The target is a MarR family EPS-associated transcriptional regulator from Alphaproteobacteria.

Target sequence: MVTKQDKFREEVRFRLLRLLNENPEMSQRELARAVGVSNGGVHYVINALVSKGLLKLSNFTAAEDKRRCAYLLTPKGVEEKARLTRRFVLRKMAEYEALQAEIEEIKADLSDEDNRAIRSLIGK

Starting minibinder sequence: SREALKKKILETKEEINGIAAELLAQYEARKAAGDTSEESKELKEFLEGFQTFAGQFNKLYDYAMKILN

Predicted starting complex, target first:
Amino acid sequence: MVTKQDKFREEVRFRLLRLLNENPEMSQRELARAVGVSNGGVHYVINALVSKGLLKLSNFTAAEDKRRCAYLLTPKGVEEKARLTRRFVLRKMAEYEALQAEIEEIKADLSDEDNRAIRSLIGK
Amino acid sequence: SREALKKKILETKEEINGIAAELLAQYEARKAAGDTSEESKELKEFLEGFQTFAGQFNKLYDYAMKILN
Repeated sequence: MVTKQDKFREEVRFRLLRLLNENPEMSQRELARAVGVSNGGVHYVINALVSKGLLKLSNFTAAEDKRRCAYLLTPKGVEEKARLTRRFVLRKMAEYEALQAEIEEIKADLSDEDNRAIRSLIGK
Repeated sequence: SREALKKKILETKEEINGIAAELLAQYEARKAAGDTSEESKELKEFLEGFQTFAGQFNKLYDYAMKILN
């Protein structure tokens, strides 16, 4: 199986677990908008998370006699969220040095252009 | 490109600060529940290191905006 779709599903899984941890009553449509994927994509990932025991669906009736549902993280879901969060943080710490180097490269290019212009003027 | 790097750094800063807030909330919830497990101690140490990193990243953002603007 090609792993590119697996990597995409894992990123969506991370973002969905984060959103649901803070807002367990978000609808699949709201989740799709927040994550930036199709409703069908969210439906697929949510069903997979429930099937794997990472989320559980909880239904309840609000005070206005309206049915509400929530996707609650199970203990296993909390552990998976923590694992994905740690991977994100370690990745960002590794990216910090690359970003810093990229900024310094642009700074150096600007300084070299100024220095070349100045040397060109005074080389006479 | 300059604009692409500015956007990348801003988005990264926002993600880092958001995750730092989430980790803090997780730790505070464990602390309020009286959780003294090894996992809670590891979360605290990780949170402290990440909060320090987030501060460093915010300074990198400020520096980058001075260079790139």

All structures and outcomes here are computed predictions, plausible but unconfirmed by measurement.

Q: The binder's Phe57 rests against the target's Tyr96 and Leu99. True or false: F57I costs the binder some predicted binding.

A: False; predicted binding is retained, and the starting design remains the parent, the best design so far. Ile57 keeps only the Tyr96 contact. Its binder neighbours may compensate, as Gln56 settles against Tyr96 and Leu60 reaches Leu99.

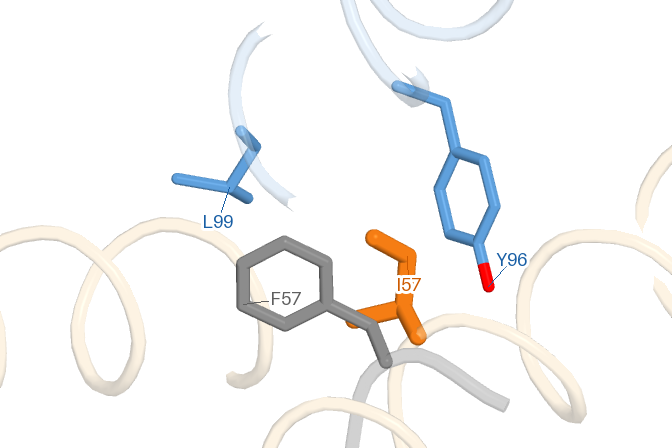
F57I beside the target's Tyr96 and Leu99, with the old side chain gray, the new one orange and target residues blue. Here and below, any dashes link polar atoms that lie close in one sampled model; the text goes by what most predictions agree on, which may be fewer bonds.

Q: Near the binder's C-terminus, Leu68 touches the target's Ile106. Is L68D harmful or helpful to the modelled complex?

A: Harmful, so the parent stays. The variant has no reliable placement on the target, leaving no new contacts to read. A negative charge may be unwelcome beside this acid-rich stretch of the target.

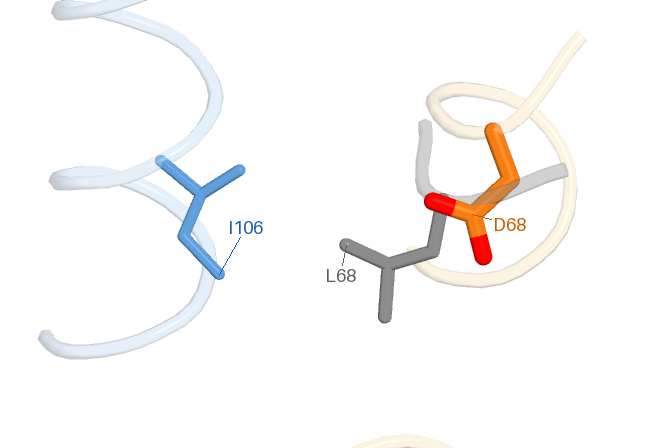
L68D, overlaid on the parent's pose, near the target's Ile106.

Q: F57H puts a different ring in place of the binder phenylalanine that meets the target's Tyr96 and Leu99. Is it predicted to be harmful or helpful?

A: Harmful, apparently, and it is dropped. The bound arrangement is uncertain. Since isoleucine is tolerated here, histidine's polarity is a likelier problem than its smaller size.

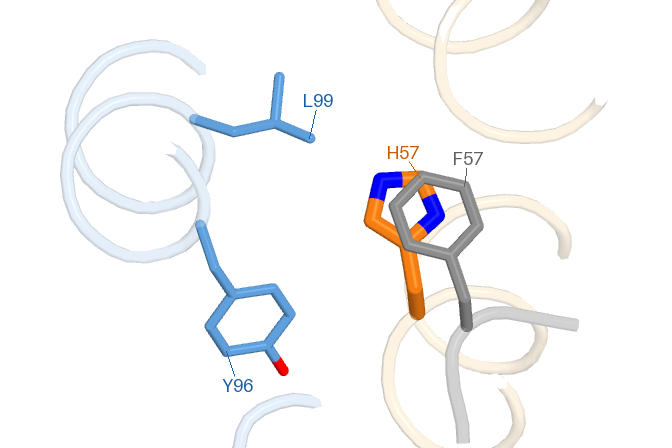
F57H with the target's Tyr96 and Leu99.

Q: The binder's Gln26, on the first helix, only grazes the target's Lys81. Is it correct to say that Q26Y outperforms the parent in predicted binding?

A: Incorrect; the two are on par, and the parent stands. Tyr26 reaches the target's Val78, but this peripheral contact seems to add little.

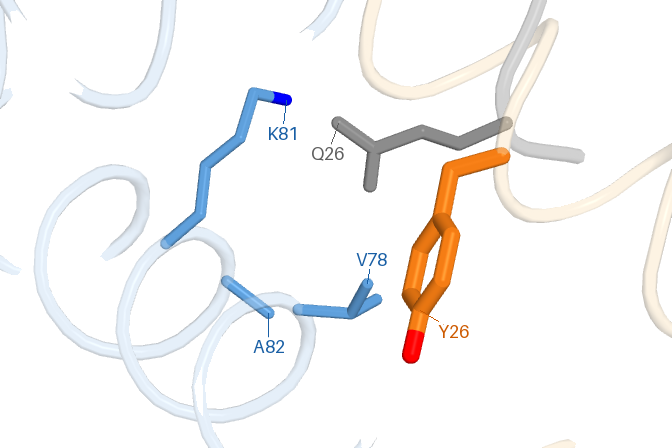
Q26Y near the target's Val78, Lys81 and Ala82.

Q: This variant combines L5V, E22Q and L60Y. In the parent, Leu5 touches the target's Glu102, Glu22 pairs with its Arg18 while lying near the target's own Glu22, and Leu60 meets its Tyr96, Gln100 and Ile103. Which bin fits: stronger binder, weaker binder or no change?

A: Weaker binder, by prediction, and all three replacements are discarded. With no dependable model of the complex and three changes at once, none can be singled out for blame.

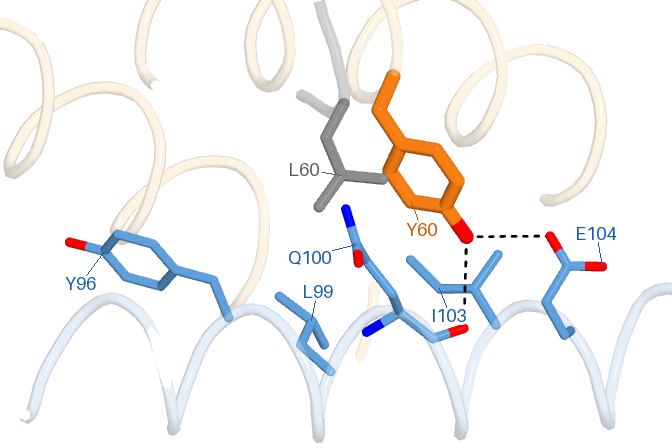
L60Y among the target's Tyr96, Leu99, Gln100, Ile103 and Glu104.

Q: L60F changes only the binder's second-helix leucine that lies against the target's Tyr96, Gln100 and Ile103. True or false: it costs some predicted binding.

A: False; the predicted gain is large, and this variant becomes the parent. Phe60 keeps all three contacts and adds the target's Leu99, while the binder's Leu68 reaches Ile103. The broad ring probably fills this largely hydrophobic patch better than leucine. That seems to outweigh two losses: the binder's Thr12 leaves the target's Lys92, and its Glu15 stops pairing with the target's Arg15.

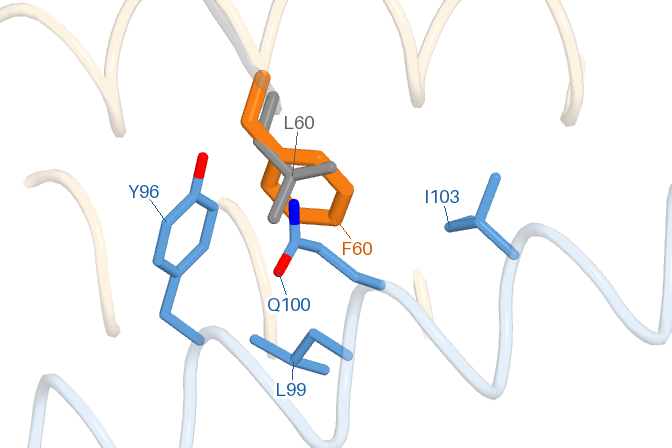
L60F among the target's Tyr96, Leu99, Gln100 and Ile103.

Q: The binder's Ile16, midway along the first helix, leans on the target's Lys92. Does I16L harm or help the modelled complex?

A: Neither; it is roughly neutral and is not kept. Leu16 holds the same contact, as suits a similar side chain, and the binder's Glu15 switches its salt bridge from the target's Lys92 to Arg15.

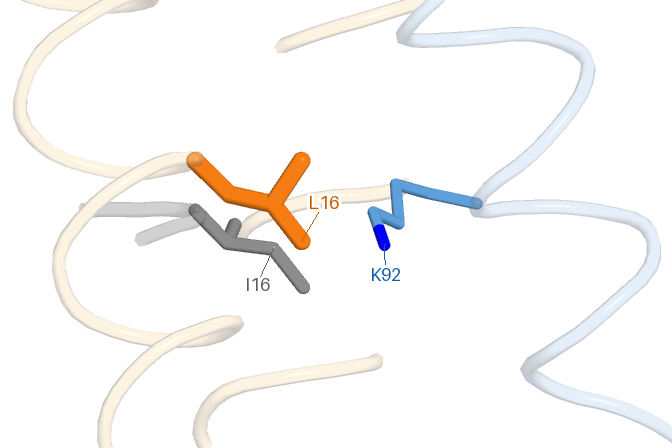
I16L next to the target's Lys92.

Q: The binder's Glu22 forms a salt bridge with the target's Arg18. Is E22W expected to be harmful or helpful?

A: Harmful, apparently, so glutamate stays. Trp22 lies against the target's Glu22 and Lys81, but the salt bridge is gone. On such a charged surface, a bulky ring is probably a poor substitute for a complementary charge.

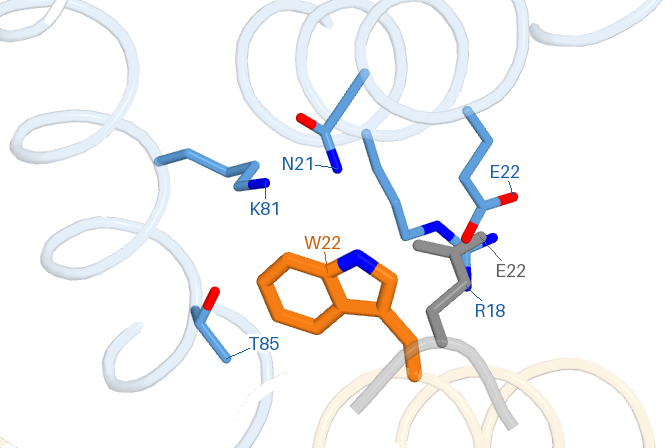
E22W amid the target's Arg18, Asn21, Glu22, Lys81 and Thr85.

Q: The parent's Ile9, on the first helix, contacts the target's Leu99 and Ile103. Is it correct that I9L beats the parent in predicted binding?

A: Incorrect; they perform about equally, and isoleucine remains. Leu9 keeps Leu99 and loses Ile103, perhaps cheaply because the binder's second helix already covers that residue.

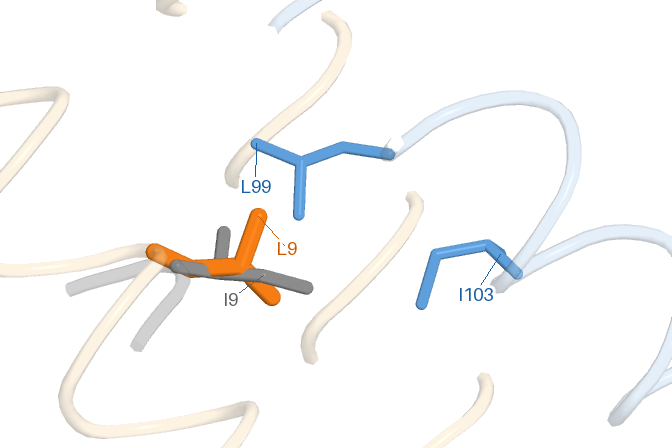
I9L beside the target's Leu99 and Ile103.

Q: Early in the binder's second helix, Phe46 covers the target's Thr85, Arg86 and Val89. Where does F46L belong: stronger binder, weaker binder or no change?

A: No change is predicted, so the parent carries on. Leu46 retains only Arg86. The binder's Glu22 picks up the target's Lys81 and Thr85, and its Ile19 trades the target's Arg18 for Lys92. These adjustments may offset the missing ring.

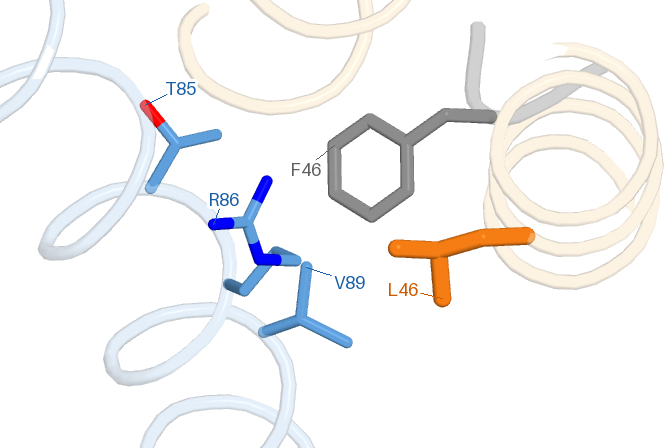
F46L with the target's Thr85, Arg86 and Val89.

Q: The binder's Lys8 lies against the target's Leu99. True or false: K8G, which removes the side chain, sacrifices predicted binding.

A: False; predicted binding holds, though the replacement is not adopted. Gly8 makes no lasting contact, and the binder's Ile9 loses the target's Ile103. The lysine seems to contribute little here.

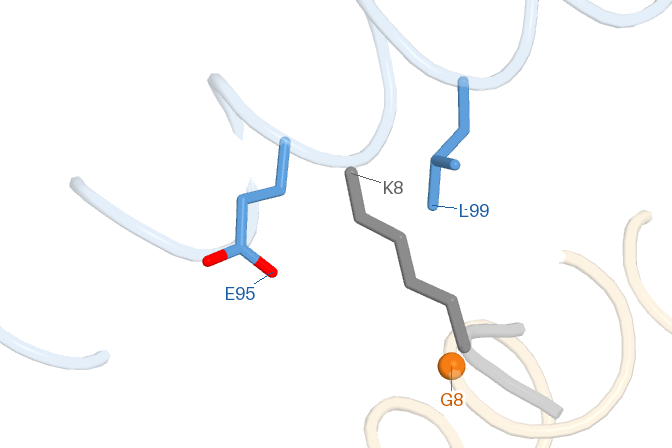
K8G near the target's Glu95 and Leu99.

Q: In the middle of the interface, the binder's Phe53 nestles against the target's Lys92, Met93 and Tyr96. Is F53Y harmful or helpful to the modelled complex?

A: Harmful, and phenylalanine is kept. Tyr53 still touches Met93 and Tyr96 and hydrogen-bonds to the backbone of Lys92. The binder's Ile16 loses Lys92, while its Glu15 regains the target's Arg15. Fitting a polar hydroxyl into this snug spot may cost more than the hydrogen bond repays.

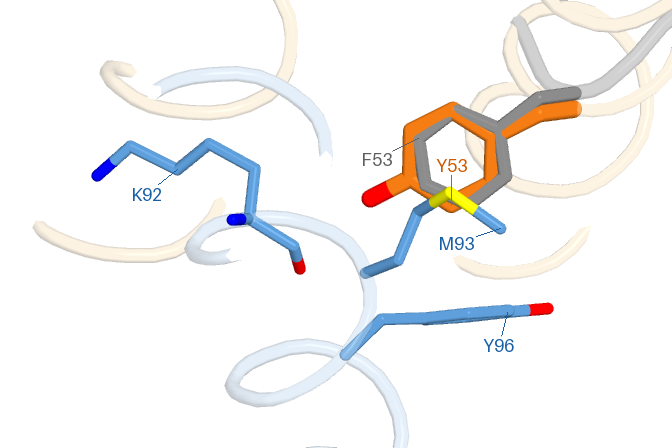
F53Y against the target's Lys92, Met93 and Tyr96.

Q: E15D, Q26M and F60L come together. In the parent, Glu15 touches the target's Phe88 and pairs with its Lys92, close to its Glu11 and Glu95. The binder's Gln26 brushes the target's Lys81, and Phe60 spans the target's Tyr96, Leu99, Gln100 and Ile103. Is the trio harmful or helpful?

A: Very harmful, by prediction, and it is set aside. Asp15 pairs with both Arg15 and Lys92 on the target, and Met26 hardly makes contact. Leu60 misses Leu99, and the binder's Ile67 and Leu68 both lose Ile103. Undoing L60F is the likeliest cause, given its large effect alone, though the other replacements may contribute.

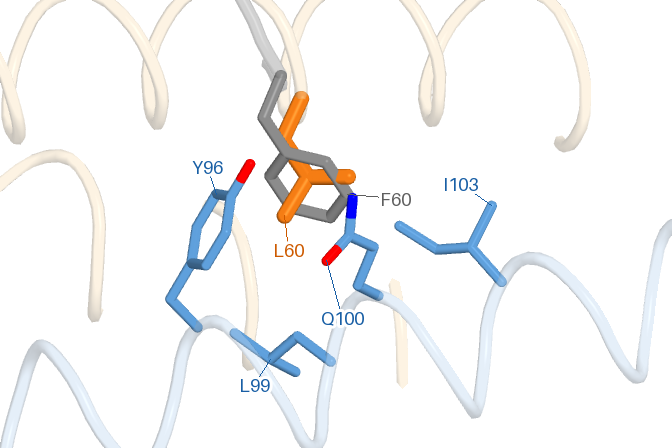
F60L among the target's Tyr96, Leu99, Gln100 and Ile103.

Q: Another variant combines E11R, Q56K and F57Y. The binder's Glu11 has no stable target contact, its Gln56 skims the target's Tyr96, and its Phe57 meets Tyr96 and Leu99. Is it correct that this variant outperforms the parent?

A: Correct; it is predicted to bind better and becomes the parent. Arg11 lies against the target's Arg15 and Val35, despite the former's like charge, and hydrogen-bonds to the backbone of Ala34 and Val35. Lys56 and Tyr57 touch what their predecessors did. Among other shifts, the binder's Glu15 pairs with Arg15 instead of the target's Lys92. Arginine's reach to backbone carbonyls is a tempting explanation, but no variant tests it alone.

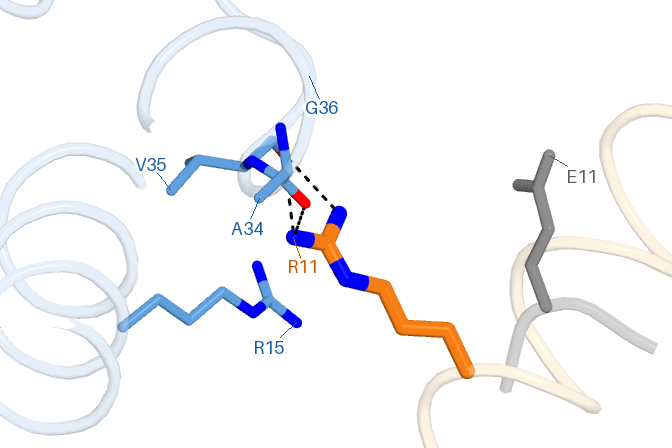
E11R by the target's Arg15, Ala34, Val35 and Gly36.

Q: The binder's Phe50, on the second helix, sits on the target's Val89 and Met93. How does F50T sort: stronger binder, weaker binder or no change?

A: Stronger binder, as computed, making it the new parent. Thr50 touches only Val89, but the binder's Ile16 gains the target's Phe88, Val89 and Lys92. A smaller side chain on one helix may let the other settle closer to the target.

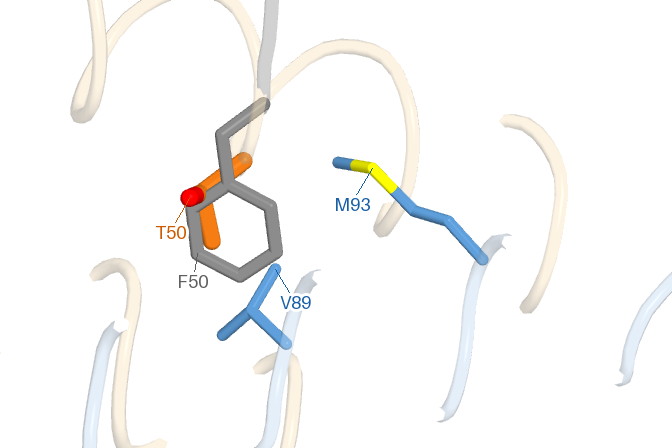
F50T beside the target's Val89 and Met93.

Q: The parent's Leu68 contacts the target's Ile103 and Ile106. True or false: L68R gives up some predicted binding.

A: False; predicted binding is about the same, and leucine stays. Arg68 reaches the target's Leu110 and forms salt bridges with its Glu113 and Asp114, while the binder's Arg2, Leu5 and Ile9 cover the vacated isoleucines. Those acidic partners may explain why arginine is tolerated where aspartate is not.

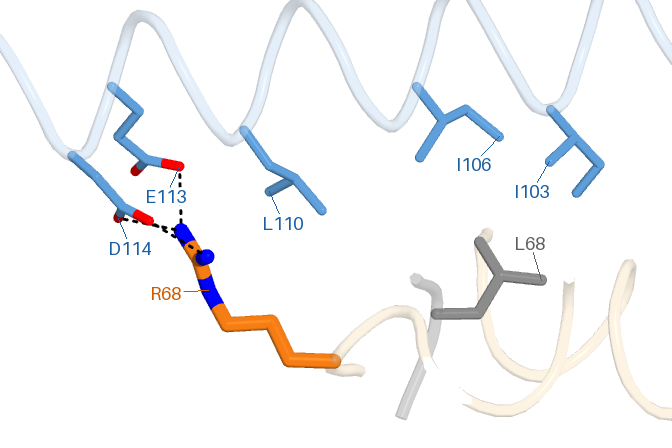
L68R with the target's Ile103, Ile106, Leu110, Glu113 and Asp114.

Q: F60W enlarges the binder ring that spans the target's Tyr96, Leu99, Gln100 and Ile103. Does it harm or help the modelled complex?

A: Neither; it is roughly neutral, and the parent is retained. Trp60 meets the same four residues, while the binder's Ile9, Ile16 and Ile19 give up some packing. Phenylalanine seems large enough already.

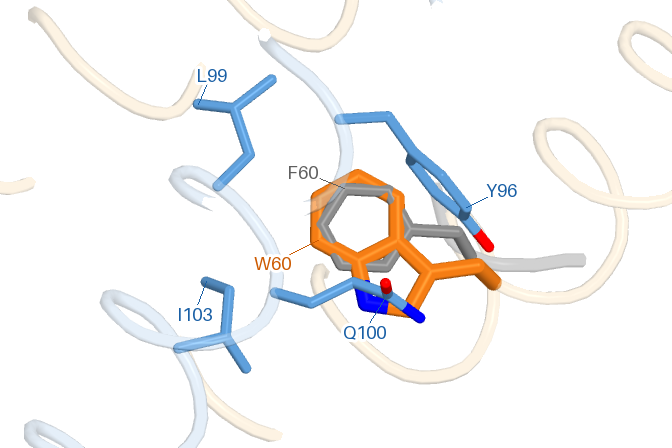
F60W among the target's Tyr96, Leu99, Gln100 and Ile103.

The best design overall carries E11R, F50T, Q56K, F57Y and L60F. It is predicted to bind far better than the start, with a confidently modelled interface.

Final sequence: SREALKKKILRTKEEINGIAAELLAQYEARKAAGDTSEESKELKEFLEGTQTFAGKYNKFYDYAMKILN

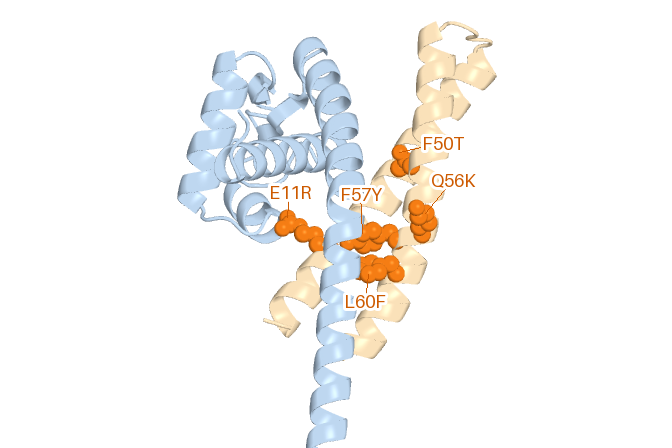
The final complex, with the target pale blue, the binder pale orange and side chains that differ from the start as orange spheres.

For this target, the predictions favor a hydrophobic binder face along the target helix running from Phe88 to Ile106. The clearest preference is at binder position 60, where phenylalanine far exceeds leucine and tryptophan adds nothing further. Position 53 prefers phenylalanine to tyrosine, and position 50 does better with a small threonine, possibly by making room for the binder's Ile16. Position 57 accepts phenylalanine or isoleucine, and tyrosine within the combination tried.

Around that core, the favored design pairs its Glu22 with the target's Arg18 and its Glu15 with the target's Arg15. Its Arg11 reaches the target backbone, although that residue's individual value is unknown. Binder positions 8, 9, 16, 26 and 46 tolerate the single replacements tried. The predictions argue against histidine at 57, aspartate at 68 and tryptophan at 22, and against assuming that a new hydrogen bond or a bigger side chain will help.